Engineer: What is the target, and where does the binder sit on it?

Analyst: The target is a nuclear transport factor 2 family protein from Bacteroidota, possibly a single domain of it. The site is mostly helical, with some strand and loop residues, and mixes hydrophobic side chains with polar and charged ones. All structures and binding effects here are computed, not measured.

Engineer: The target sequence is: MSGIINAMDRISLFFESYTRALETFDTKLMAQHFTLPAVMMSDDSTTVFNEASVLEGLFNQGVGFYKQHGIMHARPEIWSKKQLSPRIAKVKINWQYYNTANQPLYNCDDHYILKLDKQNEWKIQTVISSNEKQRLEAWLAKKTA

The starting design, an 86-residue minibinder, is: NLAEKKASEKYVKFIFDQLRKNVSSKVVEQFRKKFEKYQKEHPGMKKSDAVNDAFLIFLEETPKSPGGKETYFKLIFAIFLQFPFR

Folding the sequences together gives this model.
Amino acid sequence: MSGIINAMDRISLFFESYTRALETFDTKLMAQHFTLPAVMMSDDSTTVFNEASVLEGLFNQGVGFYKQHGIMHARPEIWSKKQLSPRIAKVKINWQYYNTANQPLYNCDDHYILKLDKQNEWKIQTVISSNEKQRLEAWLAKKTA
Amino acid sequence: NLAEKKASEKYVKFIFDQLRKNVSSKVVEQFRKKFEKYQKEHPGMKKSDAVNDAFLIFLEETPKSPGGKETYFKLIFAIFLQFPFR
Repeated sequence: MSGIINAMDRISLFFESYTRALETFDTKLMAQHFTLPAVMMSDDSTTVFNEASVLEGLFNQGVGFYKQHGIMHARPEIWSKKQLSPRIAKVKINWQYYNTANQPLYNCDDHYILKLDKQNEWKIQTVISSNEKQRLEAWLAKKTA
Repeated sequence: NLAEKKASEKYVKFIFDQLRKNVSSKVVEQFRKKFEKYQKEHPGMKKSDAVNDAFLIFLEETPKSPGGKETYFKLIFAIFLQFPFR
């Protein structure tokens, strides 16, 4: 019981660690924040990942895309967190993205299902994108206009 | 090594599976030709790195053709926007 309370207090540290991996473009470290099978979903698709190497490849593709468009920094903000069961939490994150000069580019909202692994470390089991498609599309359209 | 080669091939298959779901067979074949050319130009490169590099080049080229802006956004959605990599 007490370990569960302490685990919820560690969610901010988990996202700080994940953000550090994102900002250093460390795709192996990004993938290590996930537990397999991992699920990623939006209105347009649901994909299950059973292989860390596929996640790493996709994260390498994402890093290339970000660098191509000047997306260099990220700031997560925890908008809510809720314990769903002894080992499972739901977290809503607003991600704000910035260029090299720390000027804001766009933001989006993601929901995470986190699960404690056998070492009682948080891992991402599911990511749900509610509006990133719309937010990134709008920003990209302004750049290409 | 063999494990890295197998992982690289699984990733390439994943990329093409995602493209087939989201863009026309004509666009998939155009990208396949770009990828194959890129591999020939970089014979020592892992397939996973080559497909990623070729895809970024393909993305840059796509909006420059007639009707290319719609295809560009479909490619972005096929690979990047359906997968939160943050």

Each step mutates the parent, meaning the best design so far. Following N52I, how does the binder compare with its parent?

Analyst: It is predicted to bind comparably. Binder N52, on helix 3, hydrogen-bonds to target Q61 and the backbone of G57. Isoleucine gives up the G57 bond but rests against target N60 and Q61, and its backbone bonds to Q61. The gains may offset the loss. The parent stays.

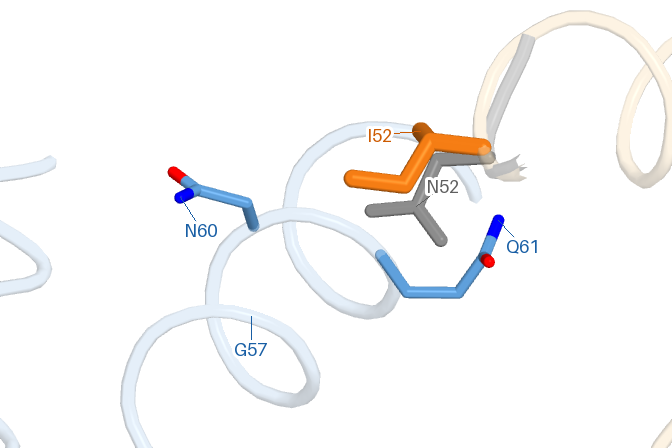
N52I beside target G57, N60 and Q61, with the old side chain gray, the new one orange and target residues blue. Only one of the repeated predictions is pictured each time, with dashes for its possible hydrogen bonds; the text follows the consensus of the predictions, so the two can differ.

Engineer: With Y11T, would the binder hold the target more firmly?

Analyst: No, far less firmly in the prediction. Binder Y11, on helix 1, lies across target V54, G57 and L58 and hydrogen-bonds to the G57 backbone. Threonine only touches G57, and binder N52 and L56 lose their bonds to target Q61 and Q68. It is probably too short to cover this stretch of helix, so Y11 stays.

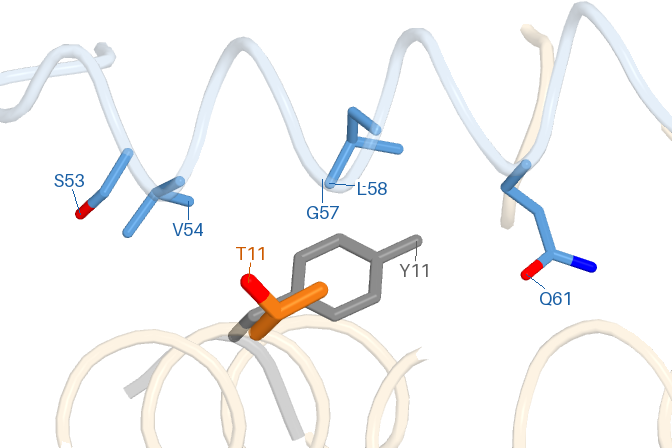
Y11T with target S53, V54, G57, L58 and Q61.

Engineer: Does L56V tend to improve or spoil binding?

Analyst: It tends to spoil predicted binding. Binder L56, on helix 3, sits against target G64 and F65, with a backbone hydrogen bond to Q68. Valine loses these and only grazes Q61. Both residues are hydrophobic, so the likely difference is leucine's longer reach. The mutation is dropped.

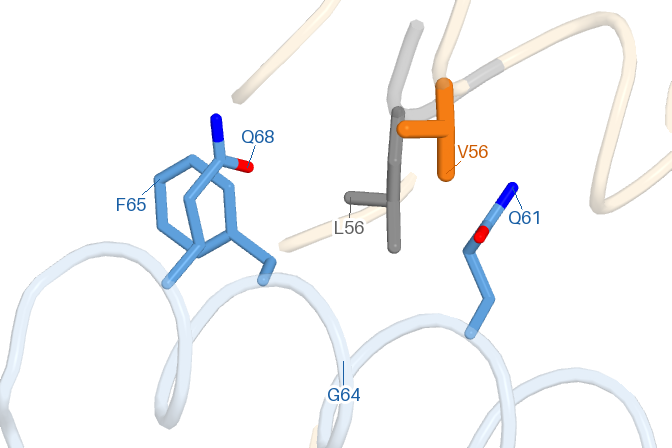
L56V with target Q61, G64, F65 and Q68.

Engineer: In which direction does K69T push binding?

Analyst: Nowhere; predicted binding stays about level. Binder K69, on helix 4, just brushes target T144, and threonine has no lasting contact. There seems to be little to lose here, and the parent is unchanged.

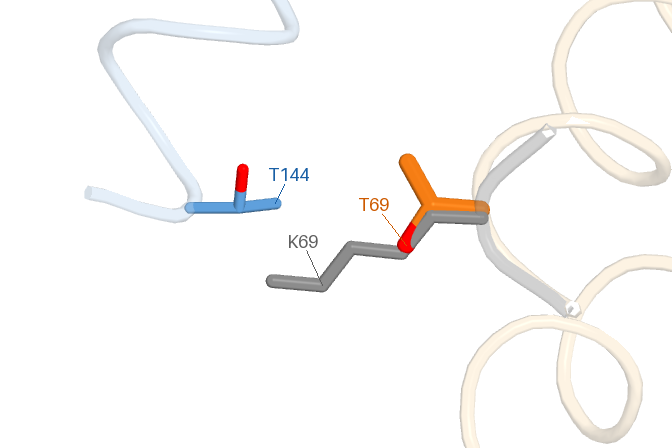
K69T with target T144.

Engineer: How does the binder compare with the parent after N52H?

Analyst: It is predicted to bind far worse. The parent's asparagine bonds to target G57 and Q61, but the histidine variant cannot be placed reliably on the target, so there are no new contacts to explain the result. A rigid ring may fit poorly where isoleucine is tolerated, though that is a guess. N52 stays.

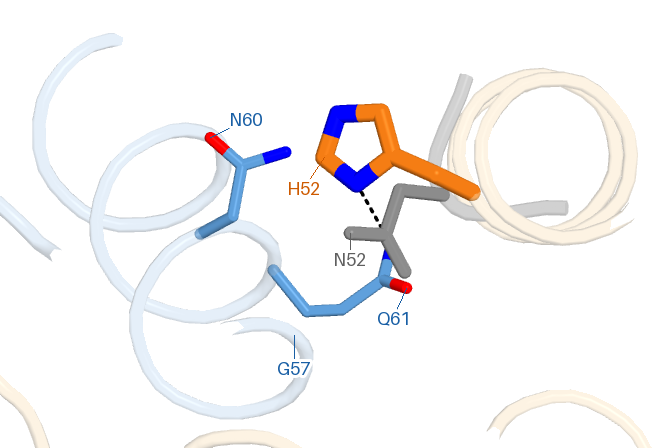
N52H with target G57, N60 and Q61.

Engineer: Would F73S give a firmer hold?

Analyst: No, the modelled hold is about as firm as before. Binder F73, on helix 4, leans on target E137 and L140, whereas serine makes no stable contact. Elsewhere, binder L81 picks up target E137 and binder F85 picks up target L58, which may compensate. The parent keeps F73.

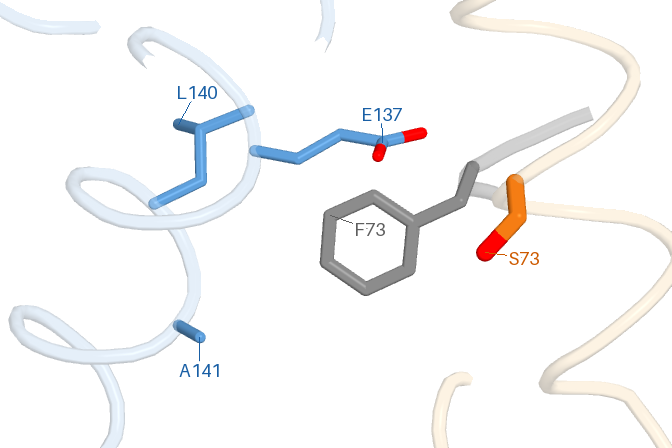
F73S with target E137, L140 and A141.

Engineer: Is F77V likely to improve binding or spoil it?

Analyst: It seems to do neither in the prediction. Binder F77, on helix 4, touches target K133 and E137, and valine keeps only K133. The aromatic ring apparently adds little between these charged residues. The mutation is not carried forward.

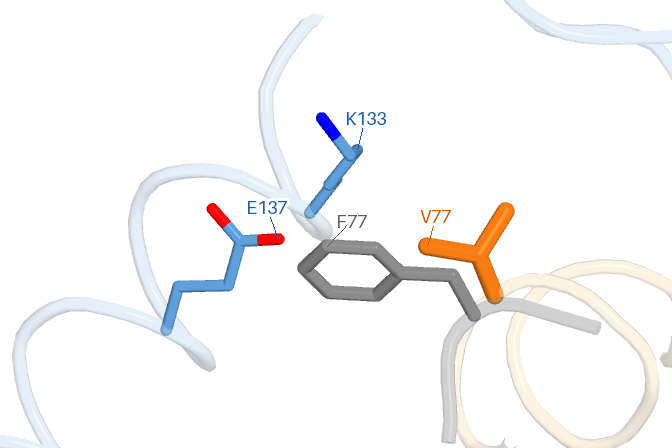
F77V with target K133 and E137.

Engineer: Which way does Q82L move binding?

Analyst: Upward, by prediction. Binder Q82, at the end of helix 4, hydrogen-bonds to target S45. Leucine trades that bond for contact with target F49 and L58. Burying a nonpolar side chain against this hydrophobic patch is plausibly worth more than a hydrogen bond that water can replace. Q82L joins the parent.

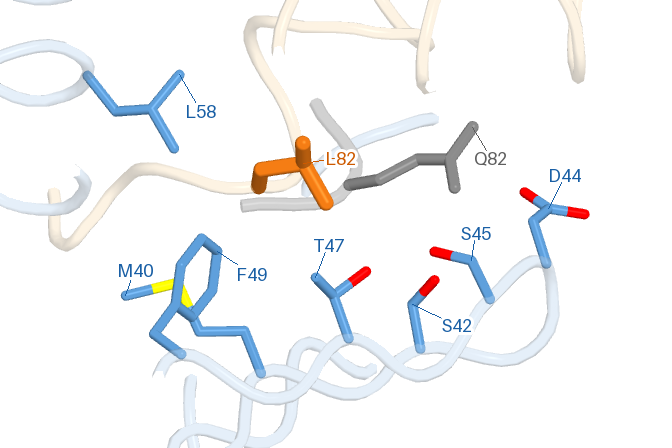
Q82L with target residues including S45, T47, F49 and L58.

Engineer: Following F77D, how does the binder compare with this new parent?

Analyst: It is predicted to bind better. Where phenylalanine merely lies against target K133 and E137, aspartate keeps the K133 contact and forms a salt bridge with it. It also sits near the like charge of E137, but the attraction appears to win. Since valine makes little difference here, charge is a likelier cause than smaller size. The parent now carries Q82L+F77D.

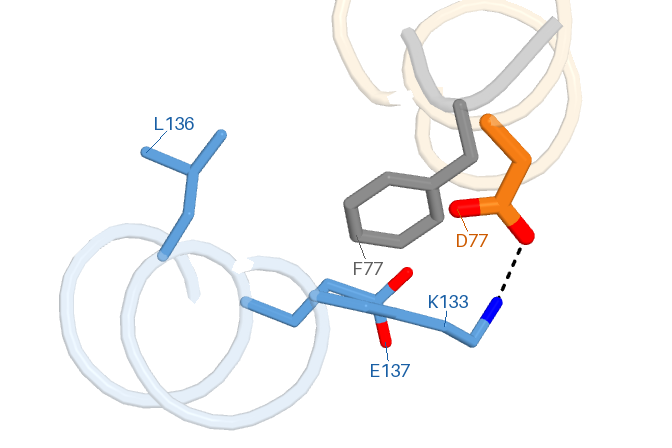
F77D with target K133, L136 and E137.

Engineer: Would the binder hold on more firmly with F73H?

Analyst: No, it is expected to hold far less firmly. In this parent, binder F73 covers target E137, L140 and A141. Histidine touches and hydrogen-bonds to E137 but leaves the two nonpolar residues. The binder also shifts, losing its hydrogen bonds to target Q68 and H69 and bringing its D77 near the like charge of target D44. One new bond probably cannot repay that disruption, and F73 stays.

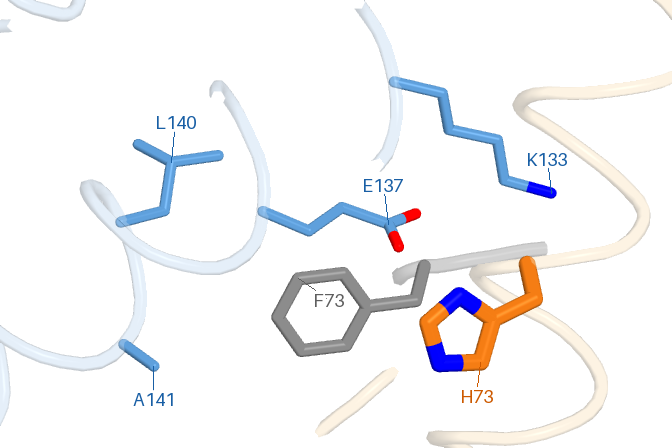
F73H with target K133, E137, L140 and A141.

Engineer: Does A7T tend to help binding or harm it?

Analyst: It tends to harm computed binding. Binder A7, on helix 1, hardly reaches target S53, while threonine sits against it. That added contact does not explain the decline. Threonine's branched side chain suits a helix less well than alanine, which may contribute. The parent keeps A7.

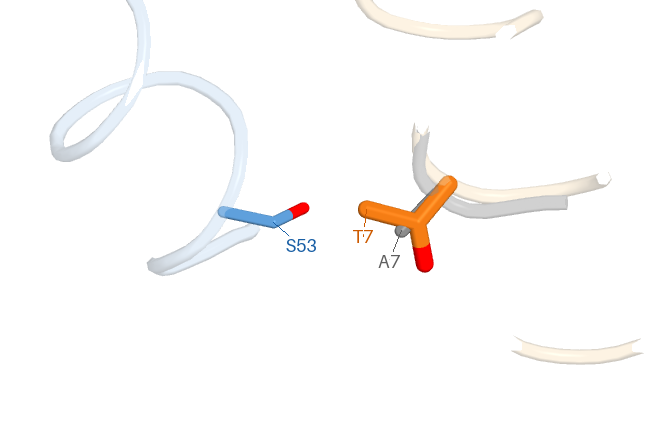
A7T with target S53.

Engineer: In which direction does F73K push binding?

Analyst: Steeply downward in the prediction, so it is dropped. The binder's ring contacts with target E137, L140 and A141 vanish, and lysine finds no steady partner, not even the oppositely charged E137. Serine also gives up the ring without a clear penalty, but in the parent lacking Q82L+F77D. Perhaps F73 matters more once the neighboring F77 ring is gone, or histidine and lysine carry costs of their own.

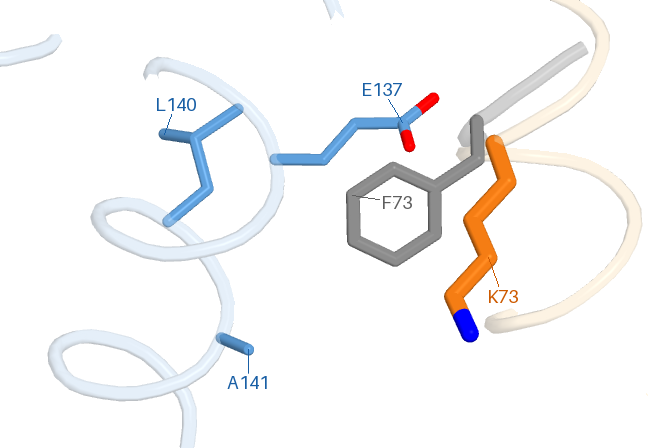
F73K with target E137, L140 and A141.

Engineer: After N52E, how does binding compare with the parent's?

Analyst: It is predicted to be far worse. Glutamate touches target N60 and Q61 but loses asparagine's hydrogen bonds to G57 and Q61. Isoleucine is tolerated without the G57 bond, so that loss alone is an unlikely cause. Placing a charge against the target helix with no bonding partner may be the larger cost. N52 stays.

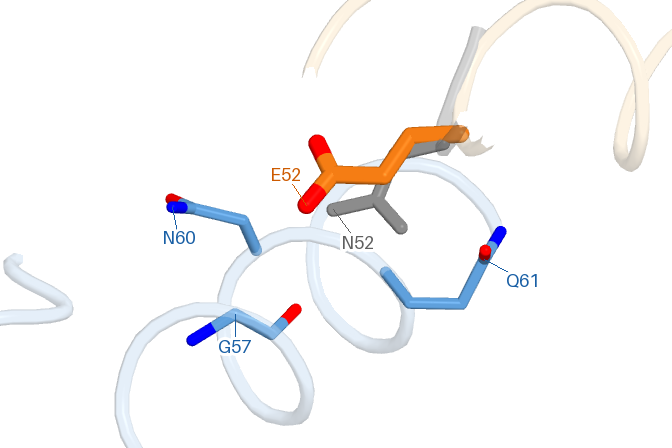
N52E with target G57, N60 and Q61.

Engineer: Would L81F tighten the hold on the target?

Analyst: No, the modelled hold is looser. Binder L81, on helix 4, contacts target E132 and K133. Phenylalanine keeps only K133, and binder F83 loses touch with target F59. The bulkier ring may fit less well and disturb the adjoining loop. The parent keeps L81.

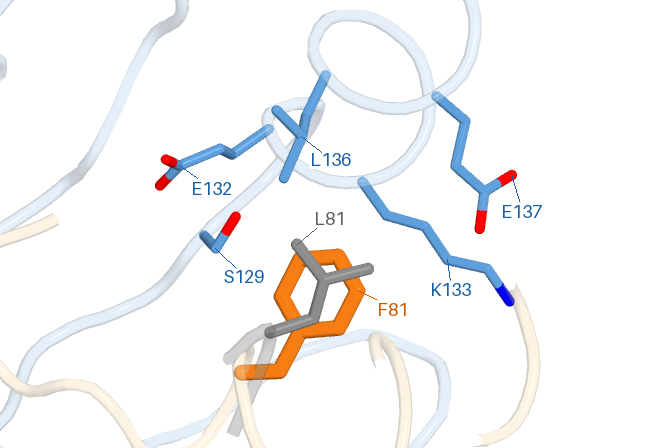
L81F with target S129, E132, K133, L136 and E137.

Engineer: Does F83Y tend to improve or spoil binding?

Analyst: It tends to spoil it, according to the prediction. Binder F83, in the loop after helix 4, nestles among target F34, M40, F49, L55, L58 and F59. Tyrosine lies instead against target Y66, E132 and L136. A hydroxyl is costly to bury in a nonpolar pocket, which probably drives the ring elsewhere. F83 stays.

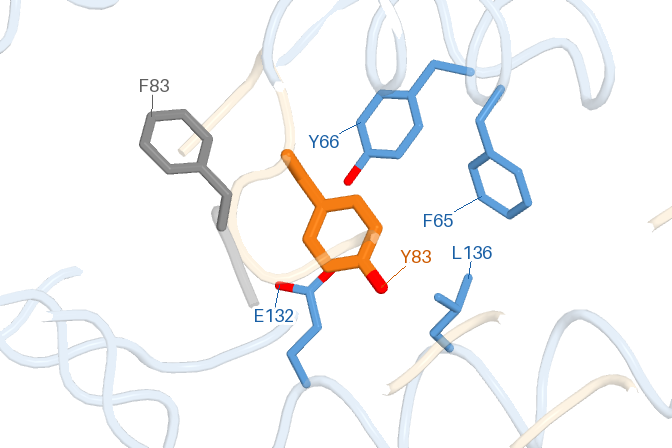
F83Y, with the old binder laid onto the new pose, beside target F65, Y66, E132 and L136.

Engineer: Which way does R86W send binding?

Analyst: Neither way; computed binding stays about the same. In this parent, the binder's terminal R86 touches target Y97. Tryptophan keeps that and adds target L22, F25, V63, Y66 and M72. The contacts do not explain why so much extra packing brings no gain. The parent is unchanged.

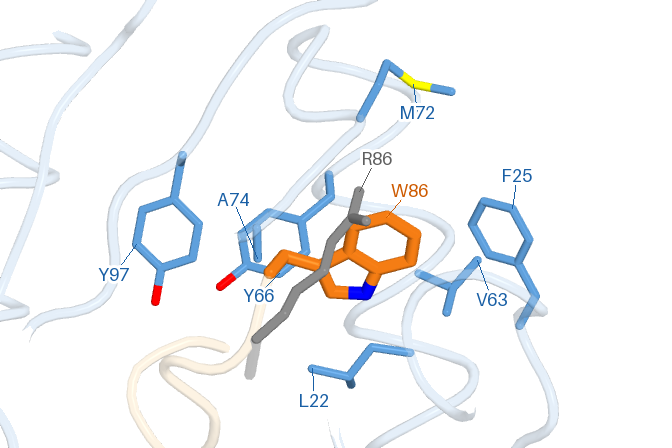
R86W with target residues including L22, F25, V63, Y66, M72 and Y97.

Engineer: Following Y11Q, how does the binder compare with the parent?

Analyst: It is predicted to bind far worse. Glutamine touches target G57 and bonds to the backbone of S53, but lacks tyrosine's packing on V54 and L58 and its bond to G57. Binder N52 also loses its hydrogen bonds. Together with threonine, this suggests that the tyrosine both covers the hydrophobic surface and helps seat helix 3. Y11 stays.

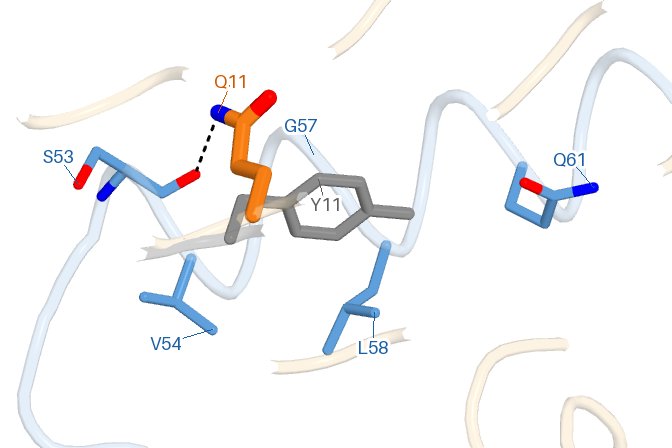
Y11Q with target S53, V54, G57, L58 and Q61.

Engineer: With F80I, would the binder hold the target more firmly?

Analyst: Yes, more firmly in the prediction. Binder F80, on helix 4, rests on target Q61, G62 and F65, and isoleucine keeps Q61 and F65. Along the same helix, binder I76, I79 and L81 gain contacts with target L140, Q61 and L136, respectively. The smaller side chain may let the helix settle more snugly. F80I is carried forward.

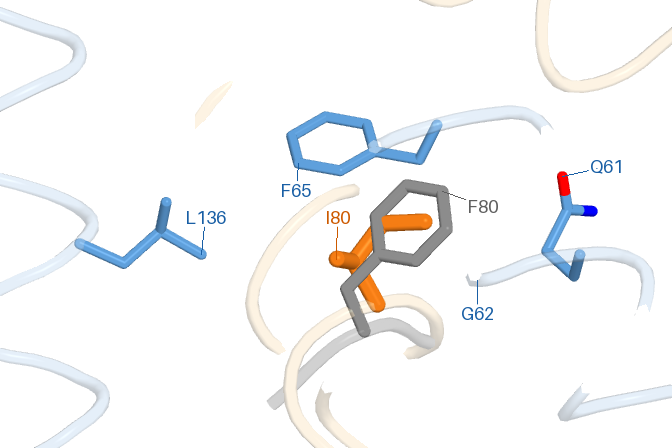
F80I with target Q61, G62, F65 and L136.

Engineer: Which design is best overall?

Analyst: The one carrying Q82L+F77D+F80I. It is predicted to bind far better than the start, and its interface is modelled with confidence. Its sequence is: NLAEKKASEKYVKFIFDQLRKNVSSKVVEQFRKKFEKYQKEHPGMKKSDAVNDAFLIFLEETPKSPGGKETYFKLIDAIILLFPFR

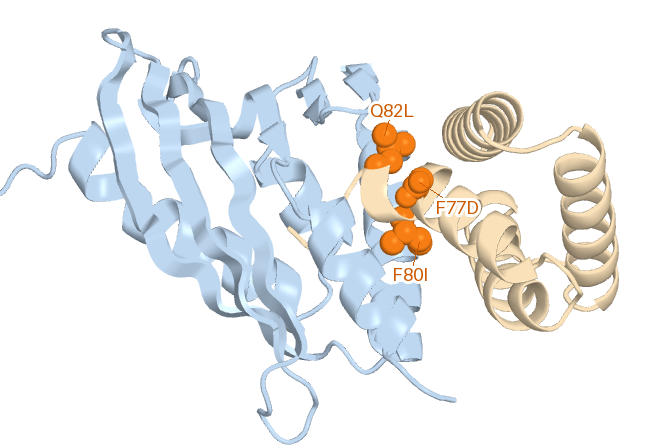
The final complex, with the target pale blue, the binder pale orange and the side chains changed by Q82L+F77D+F80I as orange spheres.

Engineer: What does this target want from a binder?

Analyst: The predictions favor a well-fitted hydrophobic center. Binder F83 fills the pocket lined by target M40, F49, L58 and F59, and leucine at binder position 82 lies against target F49. Leucine at 56 and isoleucine at 80 suit the surface around target F65, while leucine at 81 suits the helix bearing target E132 and K133.

Around that center, they favor binder Y11 and N52, both hydrogen-bonded to the backbone of target G57, and an aspartate at 77 paired with target K133. Phenylalanine is the safest choice at binder position 73, at least alongside D77 and L82. Positions 69 and 86 each tolerate the one substitution tried.

On the binder, the predictions argue against threonine or glutamine at 11, histidine or glutamate at 52, and histidine or lysine at 73, all of which carry large penalties. They also disfavor threonine at 7, a shorter side chain at 56, a bulky ring at 81 and a hydroxyl on the buried ring at 83.